Scientist: The target is a C2 domain-containing protein from Tylenchina: MEIGEICVPLKDLTQLHTKKEVRIVEELKFKTNAKKVGKISITTAIQNKVLTVGIIKVDDLPKWGIIGAPDVCVRVKIFQEGAKESIQVKHSRVIKSTCSAVYKESIAFLIQAKPADLTKTQVTVSVHDTSRSATGDDIIGSVFLGPHSIDKSEGEQWKNTIEHLGKEYKGSHNLKPPSINNHNPEVHVSETHSDSEE

The starting nanobody, numbered sequentially along its chain, is: QVQLQESGGGLVQAGGSLRLSCAASRSISSFDAMNWYRQPPGMQRELVATIASNGDTDYADSVKGRFTISRDRARNTVYLQMNSLKPEDTGVYYCNALDLGGFGEPPQNYWGQGTQVTVSS

Structure prediction before any mutation:
């Protein structure tokens, strides 16, 4: 069992009648996300409207498919509701055929940086196997910084970053596997407004 | 090679106005943002105003409502209109171009040499 499948299908989430039932589904999603798909170490810093996401390394990635280690790329997606460019996406270089990769590479974004903007900002860092990009199923795992954080380490890194401008914070996080259930449907919908790369 | 040249600084009495200009040797549309910074006497350089490539502007709280950043893309020039000047606005004003770079490239900041603004009481 690779993906922590929820006990309740997605259509049943739309049919839940009480907040207790919704809360039970959220707790089951948490329990079923125990599958390990690796770790990522990242830095975050905000200064002068620039968010810098440093990708230090990824570790313990699974071998995907029948044969072979992934061709690893890290993608950073920024969502800021109300910004003219509400979605920005950038990615690292690709490191081929590896289950652990040292990047030491930074990705920078021009962002809305008022406290109210930062509190609502959603940063998703995902690890991809680019050898499977043509299939549309290339995500190995993700971390979530912001109001949609799942792990304590994610929330702590983002909180420190937005509360101490000009300082760099490092975190090591377990990657969360892609799930048919716990991607937060209302927060991922705005992919059509991503800032195009040069 | 990117060159930025500021002009328009000088001595002005409190309540007065100045307009700073920054001419760029490269298309200002090629940068992610054009910025004005200032360095007050004995203090660190601080961001004053930003104009992003999409035209969005932002200002430091201390100058909001008094300063306006604008650009003329045809002339590759960025402006800072400074109204209702105060002695606290005294400092060296720097034009800055921000190029976040492509994939795998570090961000680059390009600086002008600065222009002095002195606001007398």
């Amino acid at each position: 069992m690779e993906i922590g499948e929820i006990c309740v299908p997605l259509k049943d989430l739309t049919q839940l009648h009480t907040k207790k039932e919704v809360r039970i589904v959220e707790e089951l999603k948490f329990k079923t996300n125990a599958k390990k798909v690796g770790k990522i170490s990242i830095t975050t810093a905000i200064q002068n409207k620039v968010l810098t996401v440093g990708i230090i390394k990824v570790d313990d990635l699974p071998k995907w498919g029948i044969i072979g280690a992934p061709d690893v790329c890290v993608r950073v997606k920024i969502f800021q509701e109300g910004a003219k460019e509400s979605i920005q996406v950038k990615h690292s270089r690709v490191i081929k055929s590896t289950c652990s990769a040292v990047y030491k590479e930074s990705i920078a974004f021009l962002i809305q940086a008022k406290p109210a903007d930062l509190t609502k900002t959603q940063v998703t860092v995902s690890v991809h196997d680019t050898s499977r990009s043509a299939t549309g199923d290339d995500i190995i795992g993700s971390v979530f910084l912001g109001p949609h954080s799942i792990d304590k380490s994610e929330g702590e890194q983002w909180k420190n970053t937005i509360e101490h401008l000009g300082k760099e914070y490092k975190g090591s996080h377990n990657l969360k596997p892609p799930s048919i259930n716990n991607h937060n449907p209302e927060v991922h919908v705005s992919e059509t407004h991503s800032d195009s790369e040069e | 090679q990117v060159q930025l040249q500021e002009s328009g600084g000088g001595l002005v009495q409190a309540g007065g106005s100045l307009r700073l200009s920054c001419a760029a040797s490269r298309s200002i549309s090629s940068f992610d943002a054009m910025n004005w910074y200032r360095q007050p006497p004995g203090m660190q350089r601080e961001l004053v105003a930003t104009i992003a490539s999409n035209g969005d502007t932002d200002y430091a709280d201390s100058v909001k409502g008094r300063f306006t950043i604008s650009r003329d893309r045809a002339r590759n020039t960025v402006y800072l209109q400074m109204n209702s000047l105060k002695p606290e606005d005294t400092g060296v004003y720097y034009c800055n171009a921000l190029d976040l770079g492509g994939f795998g490239e570090p961000p680059q900041n390009y600086w002008g040499q600065g222009t002095q603004v002195t606001v007398s009481s």

Colleague: All the structures and binding effects we discuss are computational predictions rather than measurements.

Scientist: What does G104R do in the binder's CDR3? The glycine's backbone hydrogen-bonds to target E105.

Colleague: The design is predicted to bind much more weakly, and no reliable binding arrangement emerges. Arginine might seem a good partner for glutamate, but this position may need glycine's small size or backbone freedom. The starting nanobody remains our template, the best design so far.

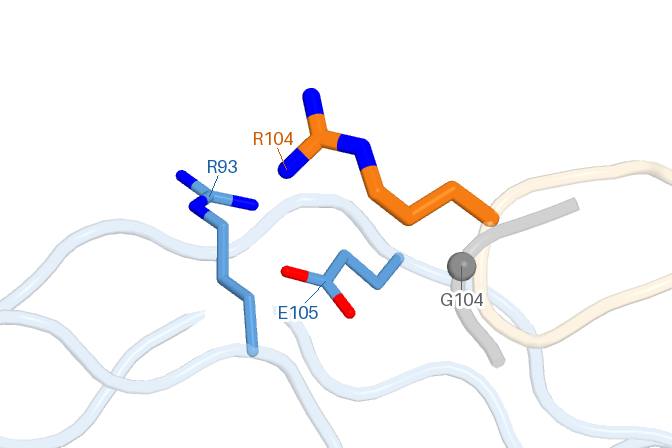
G104R near target R93 and E105, with the old residue in gray, the new one in orange and target residues in blue. Each close-up shows one of several predicted models, with close polar atoms joined by dashes; a bond that most other predictions lack is treated as absent in the text.

Scientist: What about D58W in CDR2? The aspartate rests against target K49 and forms salt bridges with K49 and K114.

Colleague: That is computed to be highly unfavorable, leaving the nanobody's placement uncertain. Losing the negative charge that complements those lysines is a likely cause.

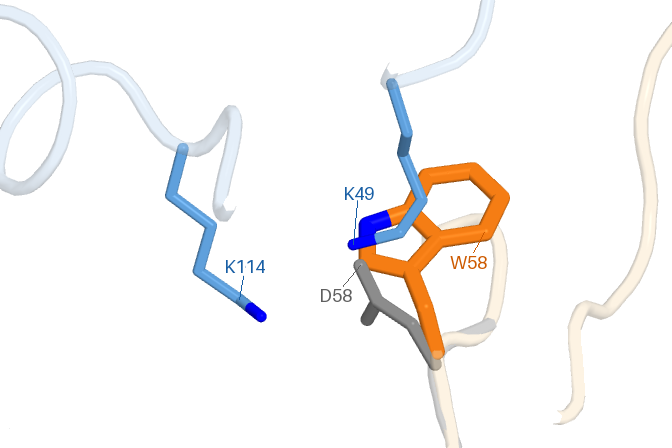
D58W, overlaid on the earlier pose, with target K49 and K114.

Scientist: In CDR3, F103 lies against target H91 and S92. How does F103W fare?

Colleague: The modelled interaction gets stronger. Tryptophan keeps those contacts, reaches target I55, Y103, E105 and I107, and hydrogen-bonds to E105. Its larger ring probably fills the site better, while its ring NH offers a donor that phenylalanine lacks. This design becomes the template.

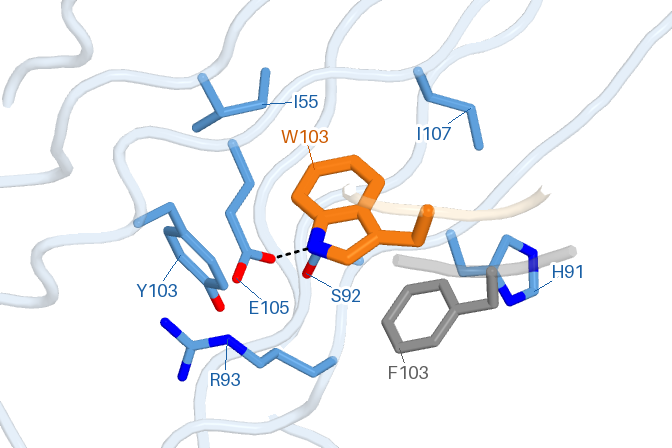
F103W among target I55, H91, S92, Y103, E105 and I107.

Scientist: In this template, binder G104 makes a backbone-to-backbone hydrogen bond with target S106. What happens with G104H?

Colleague: It is predicted to bind more weakly. Histidine leans on target R93, but the bond to S106 is gone. A side chain here may keep the loop from lying close along the target strand, so we keep glycine.

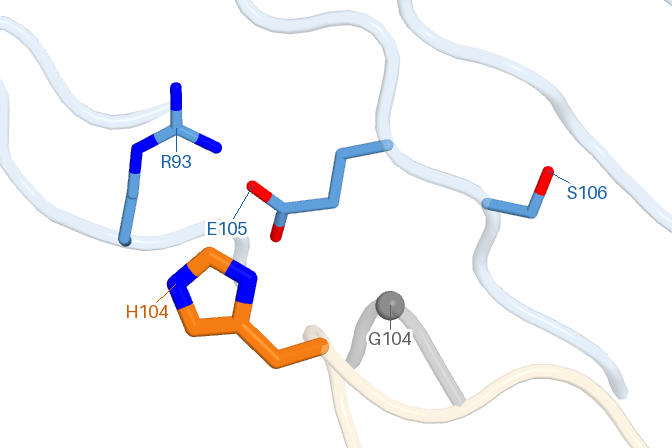
G104H beside target R93, E105 and S106.

Scientist: And G104L, putting a nonpolar residue at that same contact with target S106?

Colleague: The modelled interaction gets much weaker, with no dependable pose. Charged, aromatic and aliphatic replacements have all lost ground, suggesting that glycine's size or flexibility is what matters.

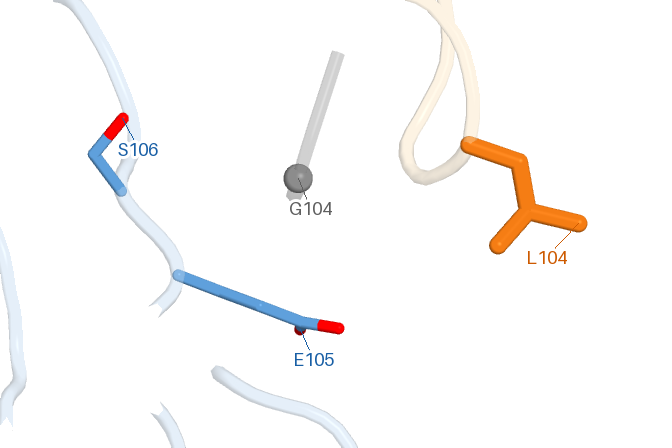
G104L, superimposed on the earlier pose, near target E105 and S106.

Scientist: A52 in CDR2 only grazes target L110. What does A52L do?

Colleague: This replacement is computed to be very unfavorable, and the complex cannot be placed with confidence. Leucines often pack well together, but a light contact need not mean spare room. The larger side chain may crowd the interface or its own loop.

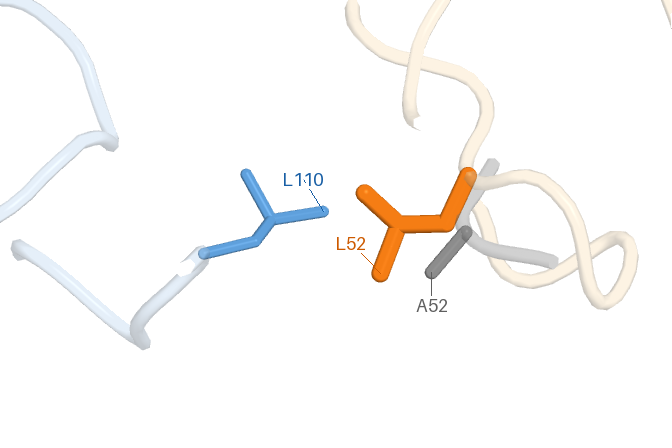
A52L next to target L110.

Scientist: L100 in CDR3 nestles against target V50, A108, F109 and L110. How about L100T?

Colleague: Predicted binding is far weaker, with no convincing arrangement of the partners. Those target residues form a hydrophobic patch on the strands, which the shorter, more polar threonine probably covers poorly. The template keeps leucine.

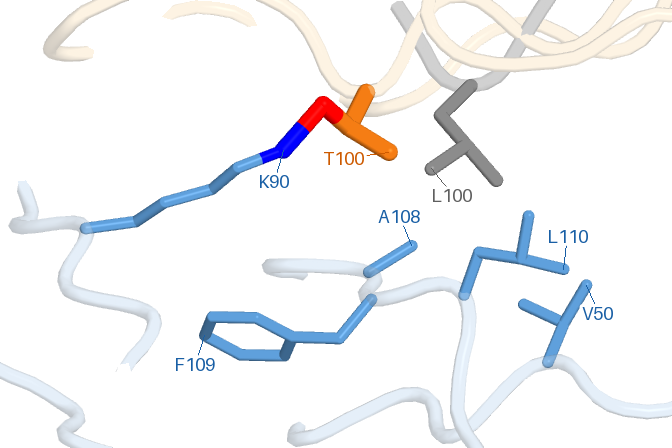
L100T with target V50, A108, F109 and L110.

Scientist: Suppose we combine D56S in CDR2 with L98R in CDR3. D56 sits against target K84, while L98 brushes target V50 and L110.

Colleague: The pair is computed to be strongly unfavorable and yields no trustworthy pose. Arginine beside a hydrophobic patch could be costly, as could removing an acid near a lysine. We cannot separate their effects, and neither is kept.

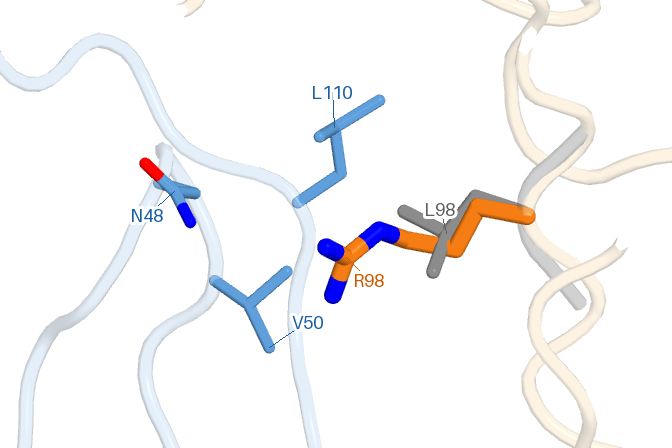
L98R from the paired replacement, overlaid on the earlier pose, with target N48, V50 and L110.

Scientist: What about D56W with Y59V, both in CDR2? D56 contacts target K84, and Y59 just reaches target K114.

Colleague: Together they are predicted to bind more tightly. W56 lies against target K84, L110 and Q112, and V59's backbone hydrogen-bonds to K114. Binder D58 also gains packing with target K49, and binder D61 a salt bridge to K114. Tryptophan may suit both the leucine and the lysine's hydrocarbon stem, though neither replacement can take the credit alone. Both enter the template.

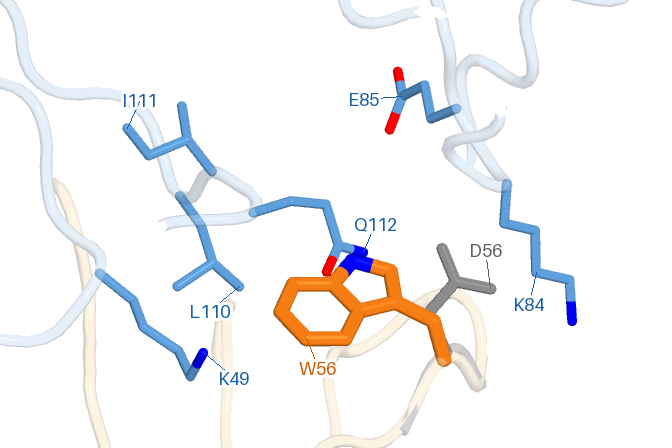
D56W with target K49, K84, L110 and Q112.

Scientist: A33 in CDR1 and A52 in CDR2 each touch target L110 lightly. What comes of A33S with A52F?

Colleague: The modelled interaction becomes far weaker, and the binding geometry is uncertain. Crowding at binder position 52 would fit the A52L result, although serine's polarity beside the target leucine could contribute. Both alanines stay.

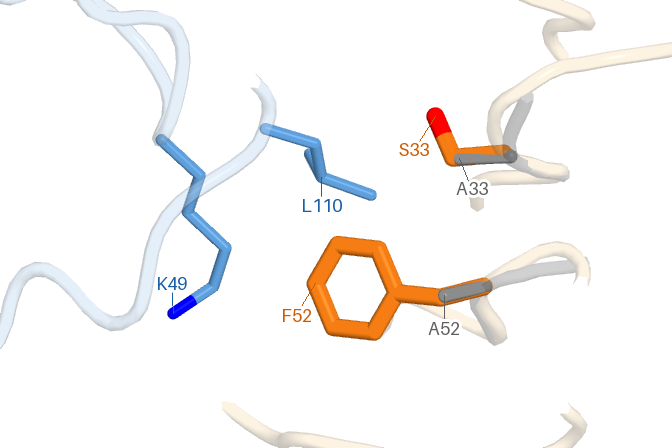
A52F and A33S, placed on the earlier pose, near target K49 and L110.

Scientist: G101 in CDR3 makes only glancing contact with target K90. How does G101Y do?

Colleague: It is predicted to bind much more weakly, with no well-defined pose. So slight a contact does not explain that. Perhaps the loop needs glycine to bend between binder L100 and W103.

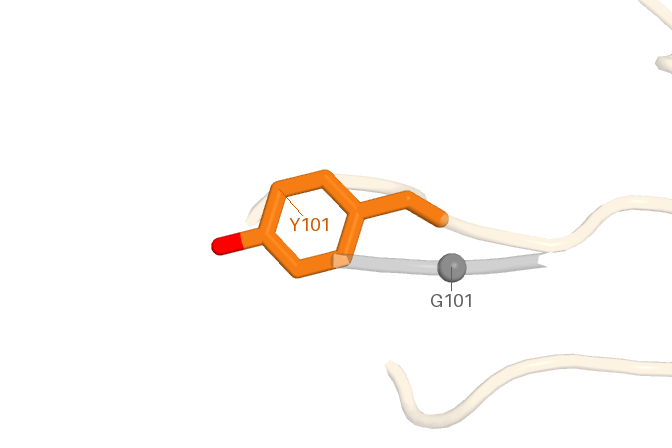
G101Y on the earlier pose, with no target residue close enough to show.

Scientist: N109 in CDR3 has no persistent contact with the target. What is the effect of N109D?

Colleague: The modelled interaction is essentially unchanged. Aspartate finds no lasting partner either, so its charge probably stays in solvent. The template retains asparagine.

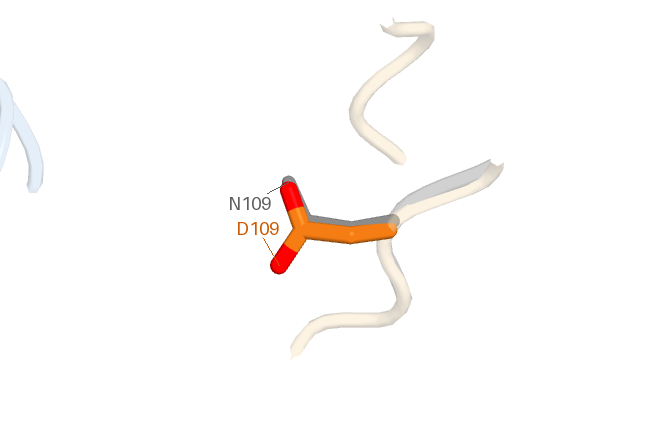
N109D, with no target residue near enough to appear.

Scientist: Consider D58Q with L98W. Binder D58 packs against target K49 and pairs with the charges of K49 and K114, while binder L98 skims target V50 and L110.

Colleague: The combination is computed to be highly unfavorable, and no reliable complex emerges. Glutamine cannot form those salt bridges, which fits the D58W result, but tryptophan could also overfill position 98. Either or both may be responsible, and the template stands.

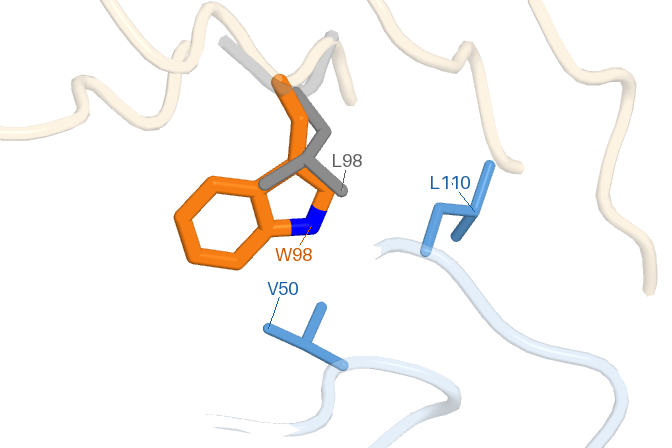
L98W from the paired replacement, superimposed on the earlier pose, beside target V50 and L110.

Scientist: G102 in CDR3 sits in faint contact with target S106. What about G102S?

Colleague: Predicted binding stays about level. Serine makes no consistent target contact, though binder W56 now rests on target K49. This position apparently tolerates a small side chain, but with no clear benefit the template keeps glycine.

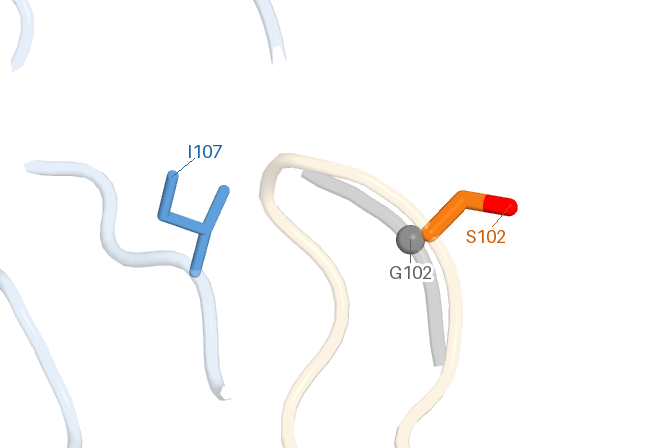
G102S near target I107.

Scientist: P107 in CDR3 makes marginal contact with target A108. How does P107V turn out?

Colleague: It is computed to be favorable and joins the template. Valine still only grazes A108, so local contact does not explain the gain. Binder W103 picks up target V74 and loses target Y103, suggesting that releasing proline's backbone constraint lets the loop settle differently.

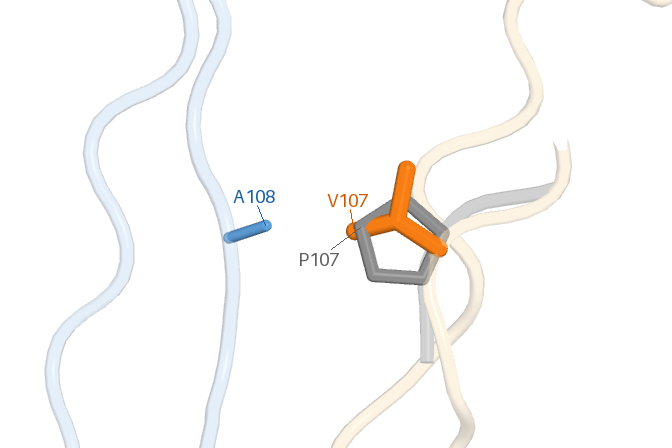
P107V next to target A108.

Scientist: What about A52N with L98M? Binder A52 is at the edge of contact with target L110, and binder L98 now lies against target V50.

Colleague: The modelled interaction gets much weaker. N52 packs against L110 and M98 still meets V50, but binder W103 loses target V74, and binder K64 comes near the like-charged target K114. The pair may shift the nanobody's seating. Every larger residue tried at position 52 has accompanied a loss, although methionine's share here is unknown. Neither replacement is kept.

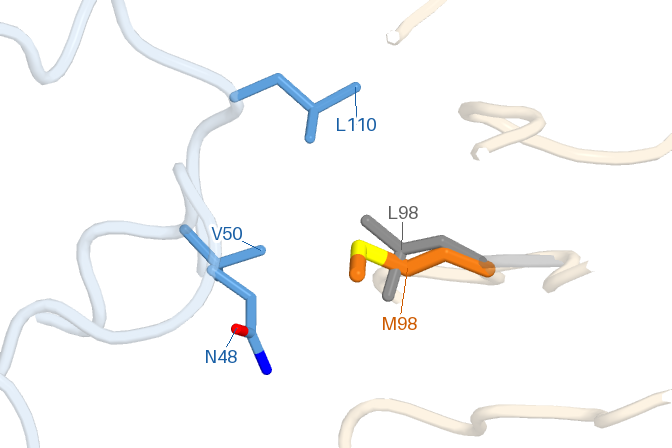
L98M with target N48, V50 and L110.

Scientist: Which design is best overall?

Colleague: The template carrying D56W, Y59V, F103W and P107V has a confidently modelled interface and is predicted to bind far more tightly than the starting nanobody: QVQLQESGGGLVQAGGSLRLSCAASRSISSFDAMNWYRQPPGMQRELVATIASNGWTDVADSVKGRFTISRDRARNTVYLQMNSLKPEDTGVYYCNALDLGGWGEPVQNYWGQGTQVTVSS

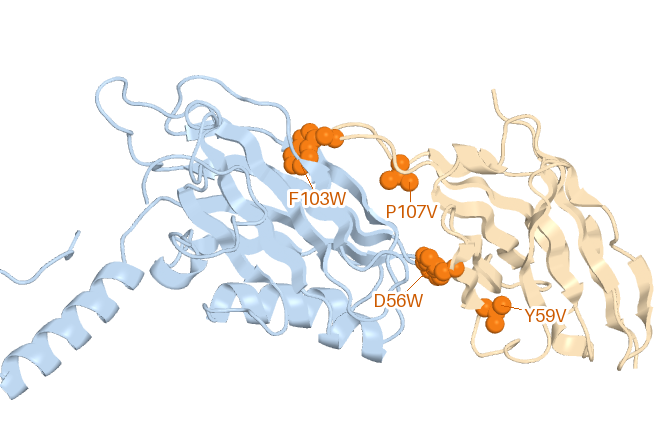
The whole final complex, with the target pale blue, the binder pale orange and side chains that differ from the start as orange spheres.

Scientist: So what does this target want from a binder?

Colleague: The predictions favor hydrophobic packing on its strands and acidic partners for its lysines. Binder L100 covers target V50, A108, F109 and L110, with binder L98 alongside. Tryptophan at binder position 103 fits among target I55, V74, V76, H91, S92 and I107 and hydrogen-bonds to E105. Next to it, binder G104 pairs its backbone with target S106, and valine is preferred to proline at binder position 107.

Binder D58 forms salt bridges with target K49 and K114, and binder D61 with K114. Binder W56, favored together with V59, spreads across target K49, K84 and L110, while framework Y37 and L47 rest on target N48.

The predictions argue against bulk at binder positions 52, 101 and 104, a short polar residue at 100, and losing the acid at 58. Keeping A33 and L98 is the cautious choice, since their replacements appear only in pairs. The modest changes at binder positions 102 and 109 make little computed difference.